Minibinder design against a cyanobacterial PIN domain protein

A glutamate on a loop stood out in the otherwise largely helical site studied here, on a PIN domain-containing protein from Cyanobacteriota. The binder was a 76-residue minibinder that faced this site with its first and second helices. All structures and binding effects below came from prediction, so they are plausible estimates and not measurements.

Target sequence: MKVLLDTNIIIDIALERQPYFTNSETVLAFVEQGQIEGYISASTISDLYYLIRKQKGRDLTIEFLQEILTFCQIATVNQAAIRMAFTTNFQDFEDSIQYSTAVVNQLDAIITRNPQDFPIITPRIITPEQLIAELTNSH

Starting binder sequence: SEERRRRVEELAAEARRQFDEIVERYPEAARFWLAVRRVLRKAKLAVLAGETPRLEVRVRYDPEEDEVTLTAEVLQ

Structure prediction before any mutation:
């Protein structure tokens, strides 16, 4: 299963933000172990750097991003994804870009703590808690 | 399960507490937190799978070797 990790999933992990941190880091653990294929949109990398750096400093932020990219893939944001994002018209334009990127890269799901931000049926929009339940109950 | 997820939260909190005590004494050890979290992620998955119901974590810093270790042990 190929999943796009929403920007807030990564931020919650980096900054250890409760109540979301524990479930989000568990999803990352499933990606690291290879049970699911995790993707991060290329459009969010610079935002991740600057947001995490404010609290963790430059060196730790670079180390964190480099580490997660050893087992997460970058989902390419090309012209087709950007053009689609303008017609997707979600409340947050960054969310439109992430959705359109998932579609163009043929990903199976978007993992987010706020499914209401992605008012769409396909790809699947699921929370970290829902994903963990599926992966631990389907044995 | 709900209980296993609660156990995961307890393990993470215990590791954080032990690491914070190390950093209080050895501020330079702070840079190892990501390495500790990497090992914790493996322990989390074991707890969620039901493999280690009494898992305990120990975080140690050796200032002479400049090395952190996290061990996960099953309590008898």
């Amino acid at each position: 299963m190929k999943v796009l990790l929403d920007t807030n999933i990564i931020i919650d992990i980096a900054l250890e933000r409760q109540p979301y941190f524990t479930n989000s880091e568990t999803v990352l653990a499933f990606v690291e172990q290879g049970q699911i294929e995790g993707y991060i949109s290329a459009s969010t990398i610079s935002d991740l750097y600057y947001l995490i750096r404010k609290q963790k400093g430059r060196d730790l932020t670079i180390e964190f991003l480099q580490e997660i990219l050893t087992f997460c893939q970058i989902a390419t944001v090309n012209q087709a994804a950007i053009r689609m994002a303008f017609t997707t018209n979600f409340q947050d334009f960054e969310d439109s870009i992430q959705y359109s990127t998932a579609v163009v890269n043929q990903l199976d799901a978007i993992i987010t703590r706020n499914p209401q931000d992605f008012p769409i049926i396909t790809p699947r929009i699921i929370t970290p808690e829902q994903l963990i339940a599926e992966l631990t109950n389907s044995h | 399960s709900e209980e296993r997820r609660r156990r995961v939260e307890e393990l993470a909190a215990e590791a954080r507490r032990q690491f914070d005590e190390i950093v209080e004494r050895y501020p330079e050890a702070a840079r190892f937190w990501l390495a500790v979290r990497r090992v914790l992620r493996k322990a989390k998955l074991a707890v969620l799978a039901g493999e280690t119901p009494r898992l305990e974590v120990r975080v140690r810093y050796d200032p002479e070797e400049d090395e952190v270790t996290l061990t996960a042990e099953v309590l008898q």

A script chose the changes, always in the binder. Each step was made on, and compared with, the best design so far, called the working design.

Step 1 made L34F, in the second helix, and predicted affinity was lower. The binder's Leu34 had rested against the target's Leu60, Glu63 and Phe64. Phenylalanine is also hydrophobic, but its broad, rigid ring may have fitted that patch less well. The variant could not be placed reliably on the target, so this reading was tentative.

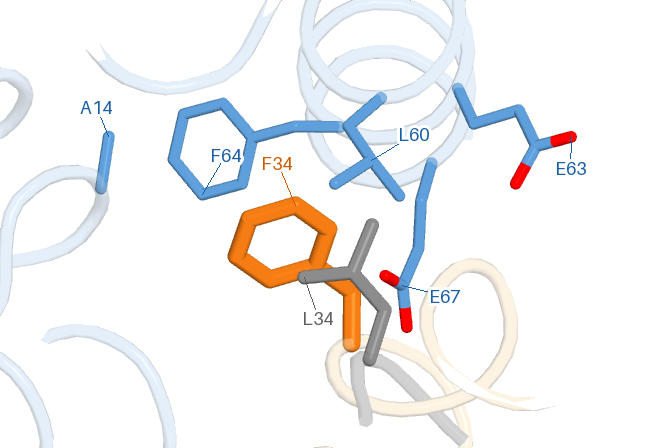
L34F near the target's Leu60, Glu63 and Phe64, with the old side chain in gray, the new one in orange and target residues in blue. In every panel, a dashed line is a polar contact in that particular model; the text follows the consensus of the predictions, so the two can differ.

Step 2 paired L34R with L48I, both in the second helix, and lowered predicted affinity. Arginine brought a charge to the partly hydrophobic patch that binder Leu34 had covered, while binder Leu48 had only grazed the target's Thr26 and Thr136. The binding mode was uncertain, and neither change could be blamed alone.

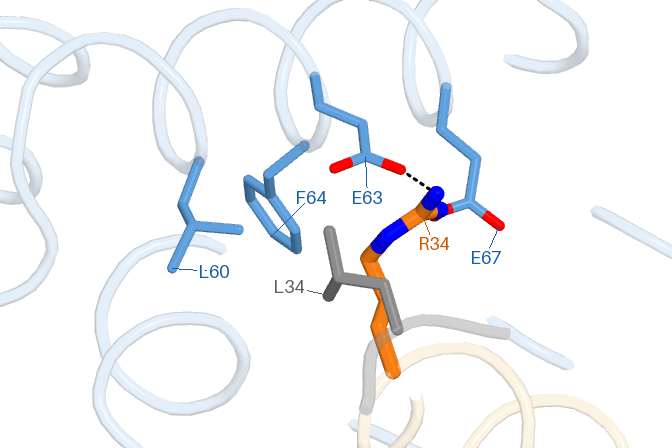
L34R with the target's Leu60, Glu63, Phe64 and Glu67.

With R16H in the first helix and R41K in the second, step 3 gave lower predicted affinity. Binder Arg16 had formed a salt bridge with the target's loop glutamate, Glu16, and binder Arg41 had bridged to the target's Glu25, Glu32 and Glu67. Histidine is shorter and mostly uncharged, and lysine spans several carboxylates less easily than arginine. Either might have mattered, though the variant's position was unclear.

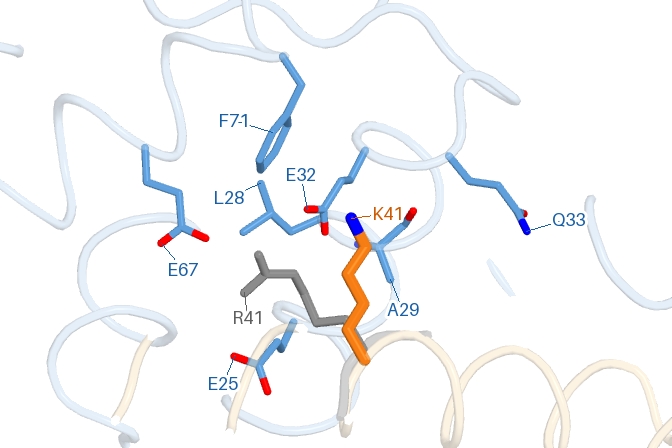
R41K, laid onto the earlier design's pose, among the target's Glu25, Glu32 and Glu67.

Step 4 combined L34P and K44L, both in the second helix, and predicted affinity fell. The pair replaced the leucine lying against the target's Leu60 and Phe64 and the lysine that had bridged to its Glu25. Proline tends to break helices and was the likelier culprit, but the changes were not separated and no dependable pose emerged.

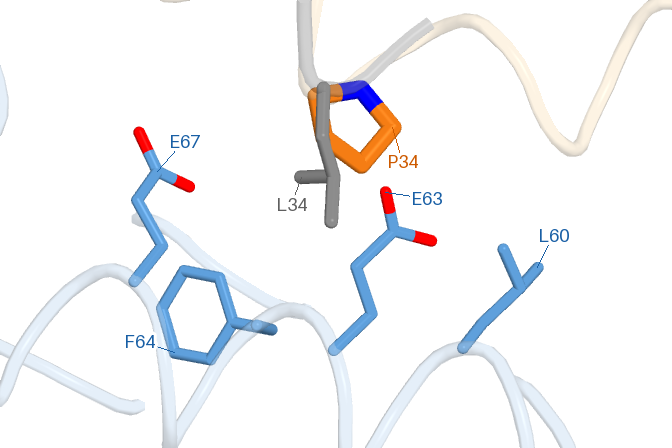
L34P beside the target's Leu60, Glu63 and Phe64.

For R37K in step 5, predicted affinity was lower. The binder's Arg37, in the second helix, had hydrogen bonded to the backbone of target Ile13, leaned on Phe21 and formed salt bridges with Glu16 and Glu25. Lysine kept the charge but lacked the flat guanidinium group that can donate hydrogen bonds in several directions. That probably mattered, although the new placement was too uncertain to confirm it.

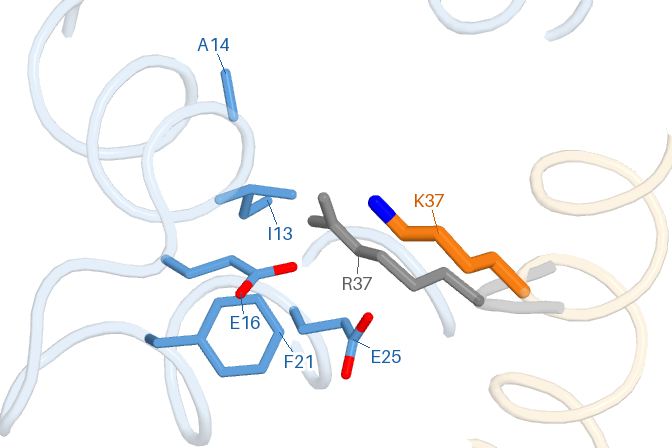
R37K with the target's Ile13, Glu16, Phe21 and Glu25.

Step 6 introduced L45A, which also lowered predicted affinity. Binder Leu45, further along the second helix, had lain across the target's Ala29, Phe30 and Gln33. A methyl group would presumably cover much less of that surface, but the prediction did not settle on a clear binding mode.

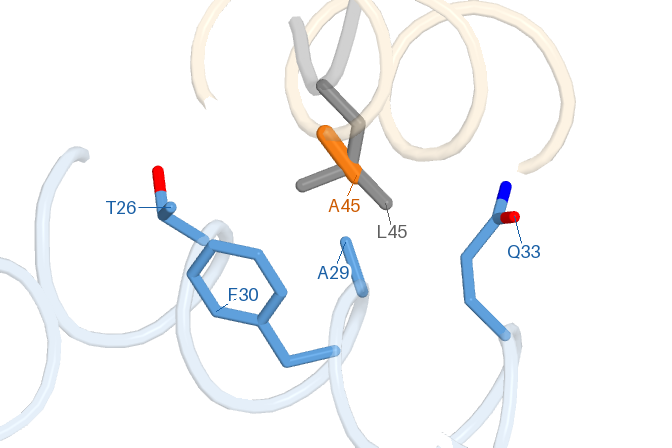
L45A facing the target's Ala29, Phe30 and Gln33.

Step 7 made R5M, in the first helix, and predicted affinity was higher. Binder Arg5 had only brushed the target's Asn23 and Glu129, and methionine made no lasting contact. The pose shifted, however. Binder Arg16 reached target Phe21, and binder Trp33 stopped lying against target Glu16 and met Ala14 and Lys56. Meanwhile binder Leu34 lost target Leu60, and binder Arg37 lost target Phe21. These exchanges did not clearly explain the gain. R5M entered the working design.

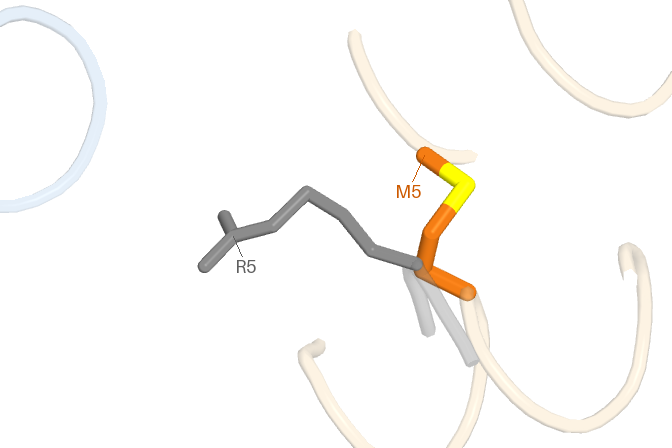
R5M, with the old binder laid onto the new pose and no target residue close enough to be drawn.

Step 8 brought L34R and R38Y together, and predicted affinity was much lower. In the working design, Leu34 touched the target's Glu63 and Phe64, while Arg38, a helical turn away, formed salt bridges with the target's Glu63 and Glu67. The variant gave up both a hydrophobic side chain and a well-placed charge. The new arginine apparently did not compensate, though the pose was unreliable.

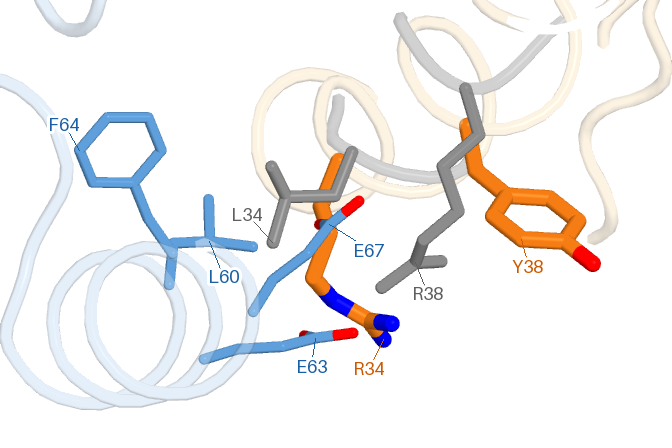
L34R and R38Y, laid onto the earlier design's pose, near the target's Glu63, Phe64 and Glu67.

L34A and R38M, in step 9, left predicted affinity far lower too. Alanine offered little to the target's Phe64, and methionine could not form a salt bridge with its Glu63 or Glu67. Again the binder's placement was doubtful, and the cost could not be divided between the changes.

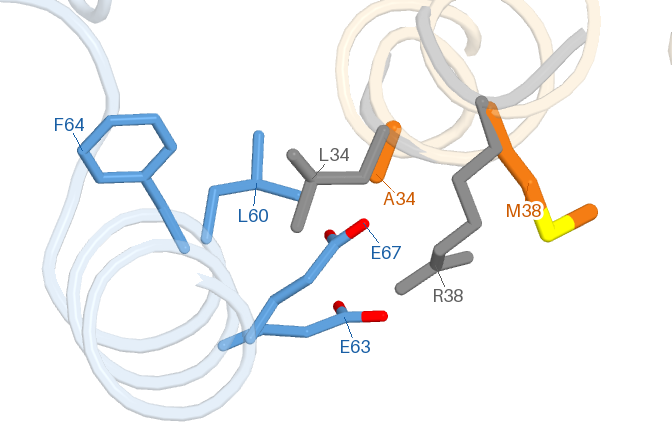
L34A and R38M, laid onto the earlier design's pose, near the target's Glu63, Phe64 and Glu67.

Step 10 combined A15Y in the first helix with W33Q in the second, and predicted affinity rose. Binder Ala15 had made no regular contact, whereas tyrosine lay against the target's Glu16 and hydrogen bonded to it. Binder Trp33 had touched the target's Ala14, Lys56, Leu60 and Phe64; glutamine traded that for a hydrogen bond to the same glutamate.

The pose moved again. Binder Met5 met target Ile132, and binder Leu34 and Arg37 regained target Leu60 and Phe21, respectively. Binder Arg16 left target Phe21, and Arg37 lost its side-chain contact with target Ile13 and a hydrogen bond to the Ala14 backbone. Surrounding the loop carboxylate with donors plausibly helped, but neither change could be credited alone. Both were carried forward.

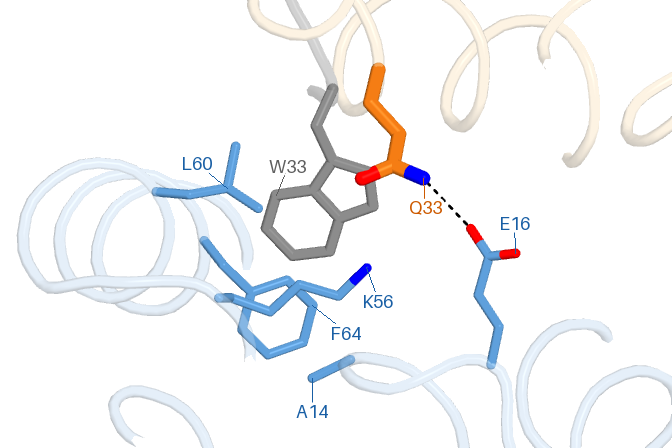
W33Q with the target's Ala14, Glu16, Lys56, Leu60 and Phe64.

Step 11 made L48A, and predicted affinity dropped sharply. Binder Leu48, marginal at the start, by now sat against the target's Phe30 and Thr136. Alanine was probably too short to cover this end of the site, although the variant had no trustworthy pose to show it.

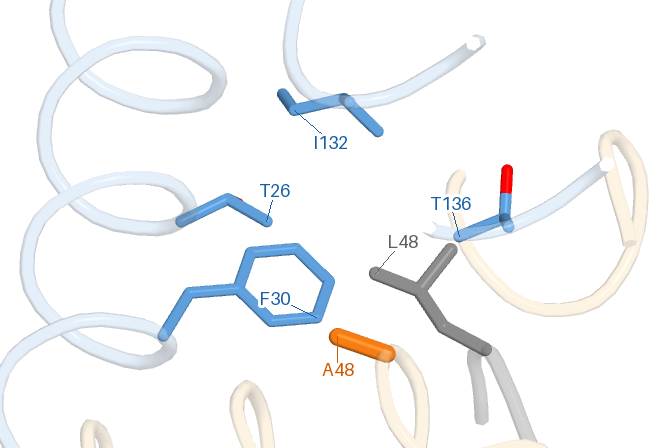
L48A, laid onto the earlier design's pose, near the target's Phe30 and Thr136.

With L45I in step 12, predicted affinity was much lower. Isoleucine touched the same target residues as leucine, Ala29, Phe30 and Gln33, so the contacts did not account for the loss. Its branch next to the backbone may have suited the helix or the local surface less well.

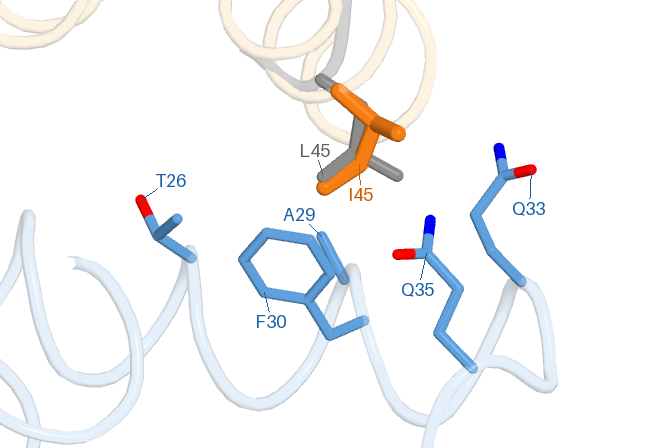
L45I against the target's Ala29, Phe30 and Gln33.

Step 13 made Q33Y in the binder and gave lower predicted affinity. Like glutamine, tyrosine hydrogen bonded to the target's Glu16, and it also lay against that residue and Leu60. But binder Tyr15 lost its hold on the glutamate, and binder Arg37 no longer pressed against target Glu25. The larger ring may have displaced a useful neighbor, offsetting the contact it added.

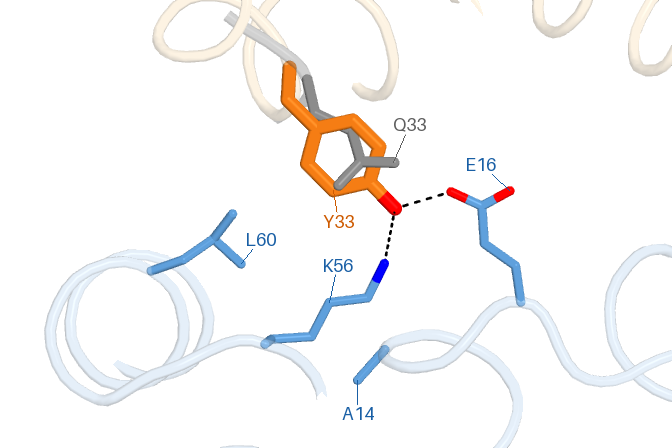
Q33Y with the target's Glu16, Lys56 and Leu60.

Step 14 paired R38H with L45F, and predicted affinity was far lower. Histidine was a poor stand-in for binder Arg38 in its salt bridge with target Glu67, and phenylalanine put a bulky ring where binder Leu45 had met the target's Ala29, Phe30 and Gln33. Either could have been responsible, and the binding mode was unresolved.

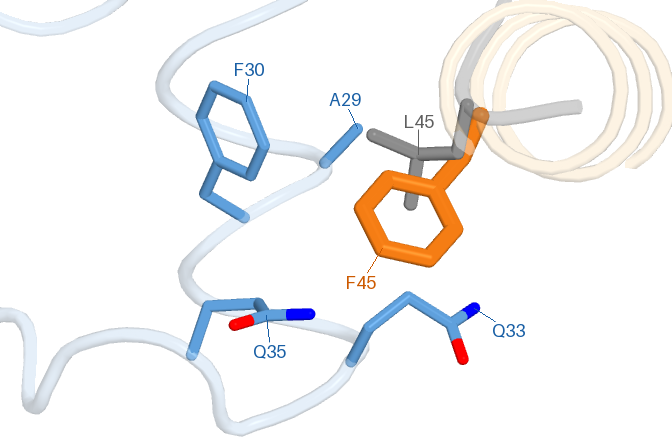
L45F near the target's Ala29, Phe30 and Gln33.

K44M, in step 15, gave much higher predicted affinity. Binder Lys44 had formed a salt bridge with the target's Glu25, and methionine simply rested against that residue. Binder Arg41 regained its own salt bridge to Glu25, while binder Arg37 kept its bridge but lay less closely against it. The lysine may have been competing with the arginines, so that a neutral side chain served better. The earlier K44L had come with a proline and said little about this. K44M joined the working design.

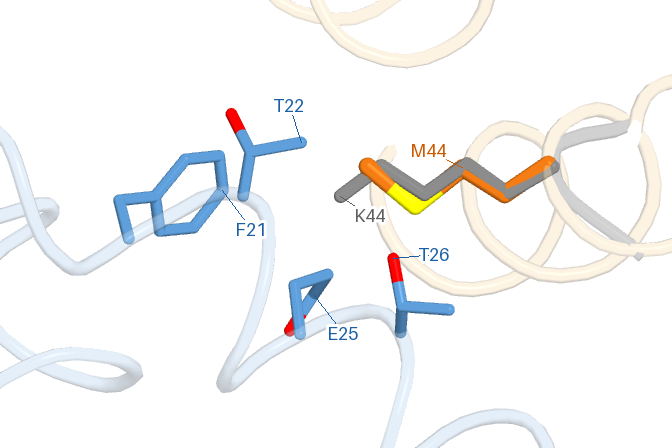
K44M with the target's Phe21, Thr22, Glu25 and Thr26.

Step 16 made R37N, and predicted affinity was lower. Binder Arg37 had been bonded to the target's Ile13 backbone, Glu16 and Glu25, and had leaned on Phe21. The short, neutral asparagine hardly reached the site. Binder Tyr15 also lost target Glu16, and binder Gln33 switched its hydrogen bond from that residue to the target's Ala14 backbone, while binder Met44 picked up target Thr22. The arginine seemed to help organize its neighbors around the loop.

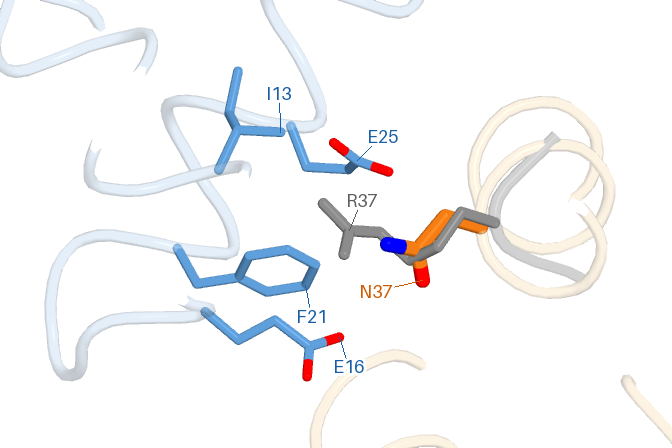
R37N with the target's Ile13, Glu16, Phe21 and Glu25.

In step 17, R37L lowered predicted affinity. Leucine kept the contact with target Phe21 but lost the backbone hydrogen bond and the salt bridges. Hydrophobic contact alone apparently could not replace the arginine's polar bonds.

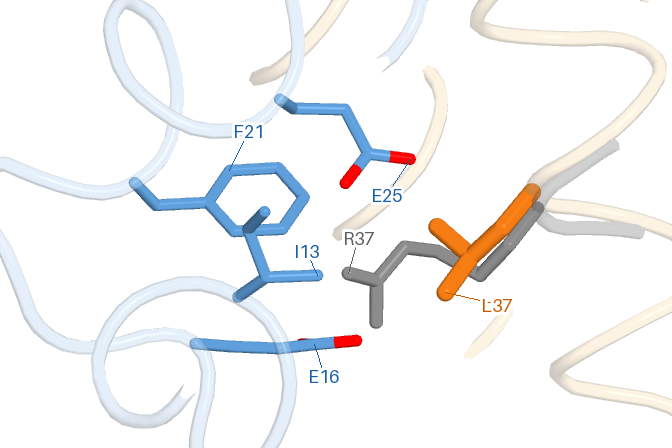
R37L beside the target's Phe21, with Ile13, Glu16 and Glu25.

Step 18 made R37L together with V47I, and predicted affinity was far lower. Leucine again touched only target Phe21, and binder position 47, in the second helix, had no stable target contact with either side chain. Binder Tyr15 reached target Phe21 and binder Leu34 reached target Glu67, but binder Asp20 came close to the target's Glu16. That like-charge approach may have deepened the loss beyond R37L alone, though how V47I might have caused it was unclear.

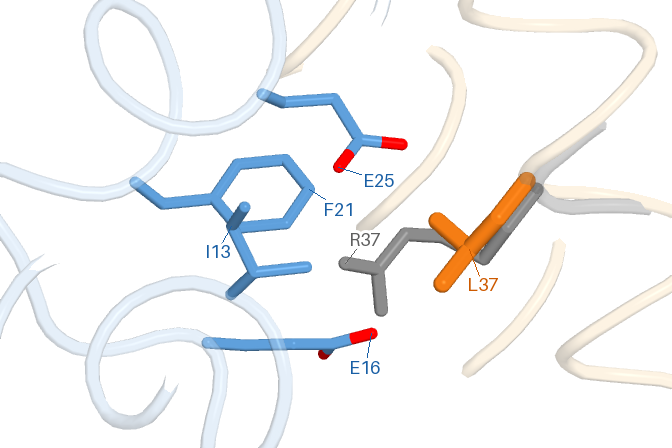
R37L in the double variant, with the target's Ile13, Glu16, Phe21 and Glu25.

Step 19 combined A30F and R37M, both in the second helix, and predicted affinity was lower. Binder Ala30 had scarcely reached target Leu60, and phenylalanine made fuller contact. Methionine at 37, like leucine, kept only target Phe21. Binder Tyr15, Arg16 and Met44 gained contact with the target's Phe21, Glu16 and Thr22, respectively. These additions seemingly did not make up for the arginine's bonds, but A30F was never assessed alone.

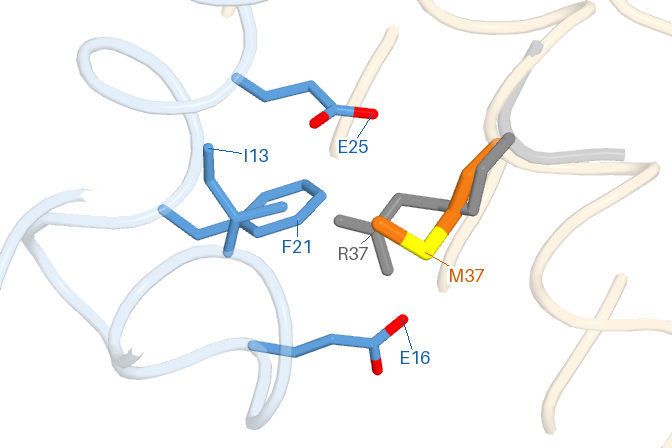
R37M with the target's Ile13, Glu16, Phe21 and Glu25.

The best design overall was the one from step 15, carrying R5M, A15Y, W33Q and K44M. Its predicted affinity was much higher than that of the starting binder, and its interface was modelled with confidence.

Final binder sequence: SEERMRRVEELAAEYRRQFDEIVERYPEAARFQLAVRRVLRKAMLAVLAGETPRLEVRVRYDPEEDEVTLTAEVLQ

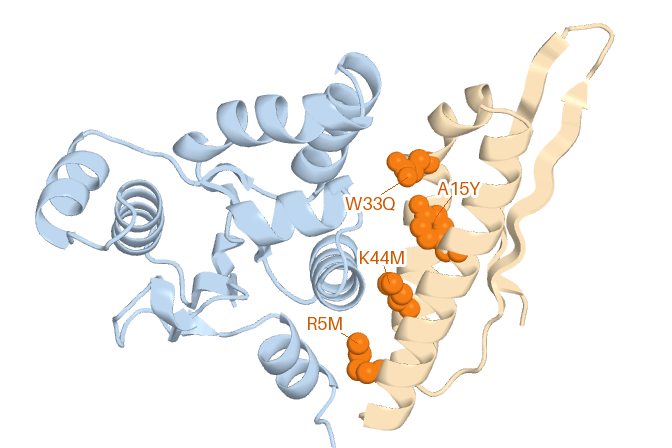
The whole final complex, with the target in pale blue, the binder in pale orange and the side chains that differ from the start as orange spheres.

Taken together, the predictions favored arginines and hydrogen-bond donors facing the target's glutamates. Binder Arg37 was the best-supported case, linking the target's Glu16, Glu25 and Ile13 backbone in a way that lysine, asparagine and leucine did not match. Binder Tyr15, Arg16 and Gln33 also engaged target Glu16. Binder Arg38 met target Glu67, and binder Arg41 met the target's Glu25, Glu32 and Glu67, although arginines 16, 38 and 41 were only ever changed alongside other residues. More positive charge was not always favored, since methionine did better than lysine at binder position 44, and better than arginine at the peripheral position 5.

On the hydrophobic patches, the predictions favored leucine: binder Leu34 against the target's Leu60 and Phe64, Leu45 against its Ala29 and Phe30, and Leu48 against its Phe30 and Thr136. They argued against shrinking positions 45 or 48 to alanine, isoleucine at 45, phenylalanine at 34, tyrosine in place of glutamine at 33 and, more tentatively, bringing an acidic side chain near the target's Glu16.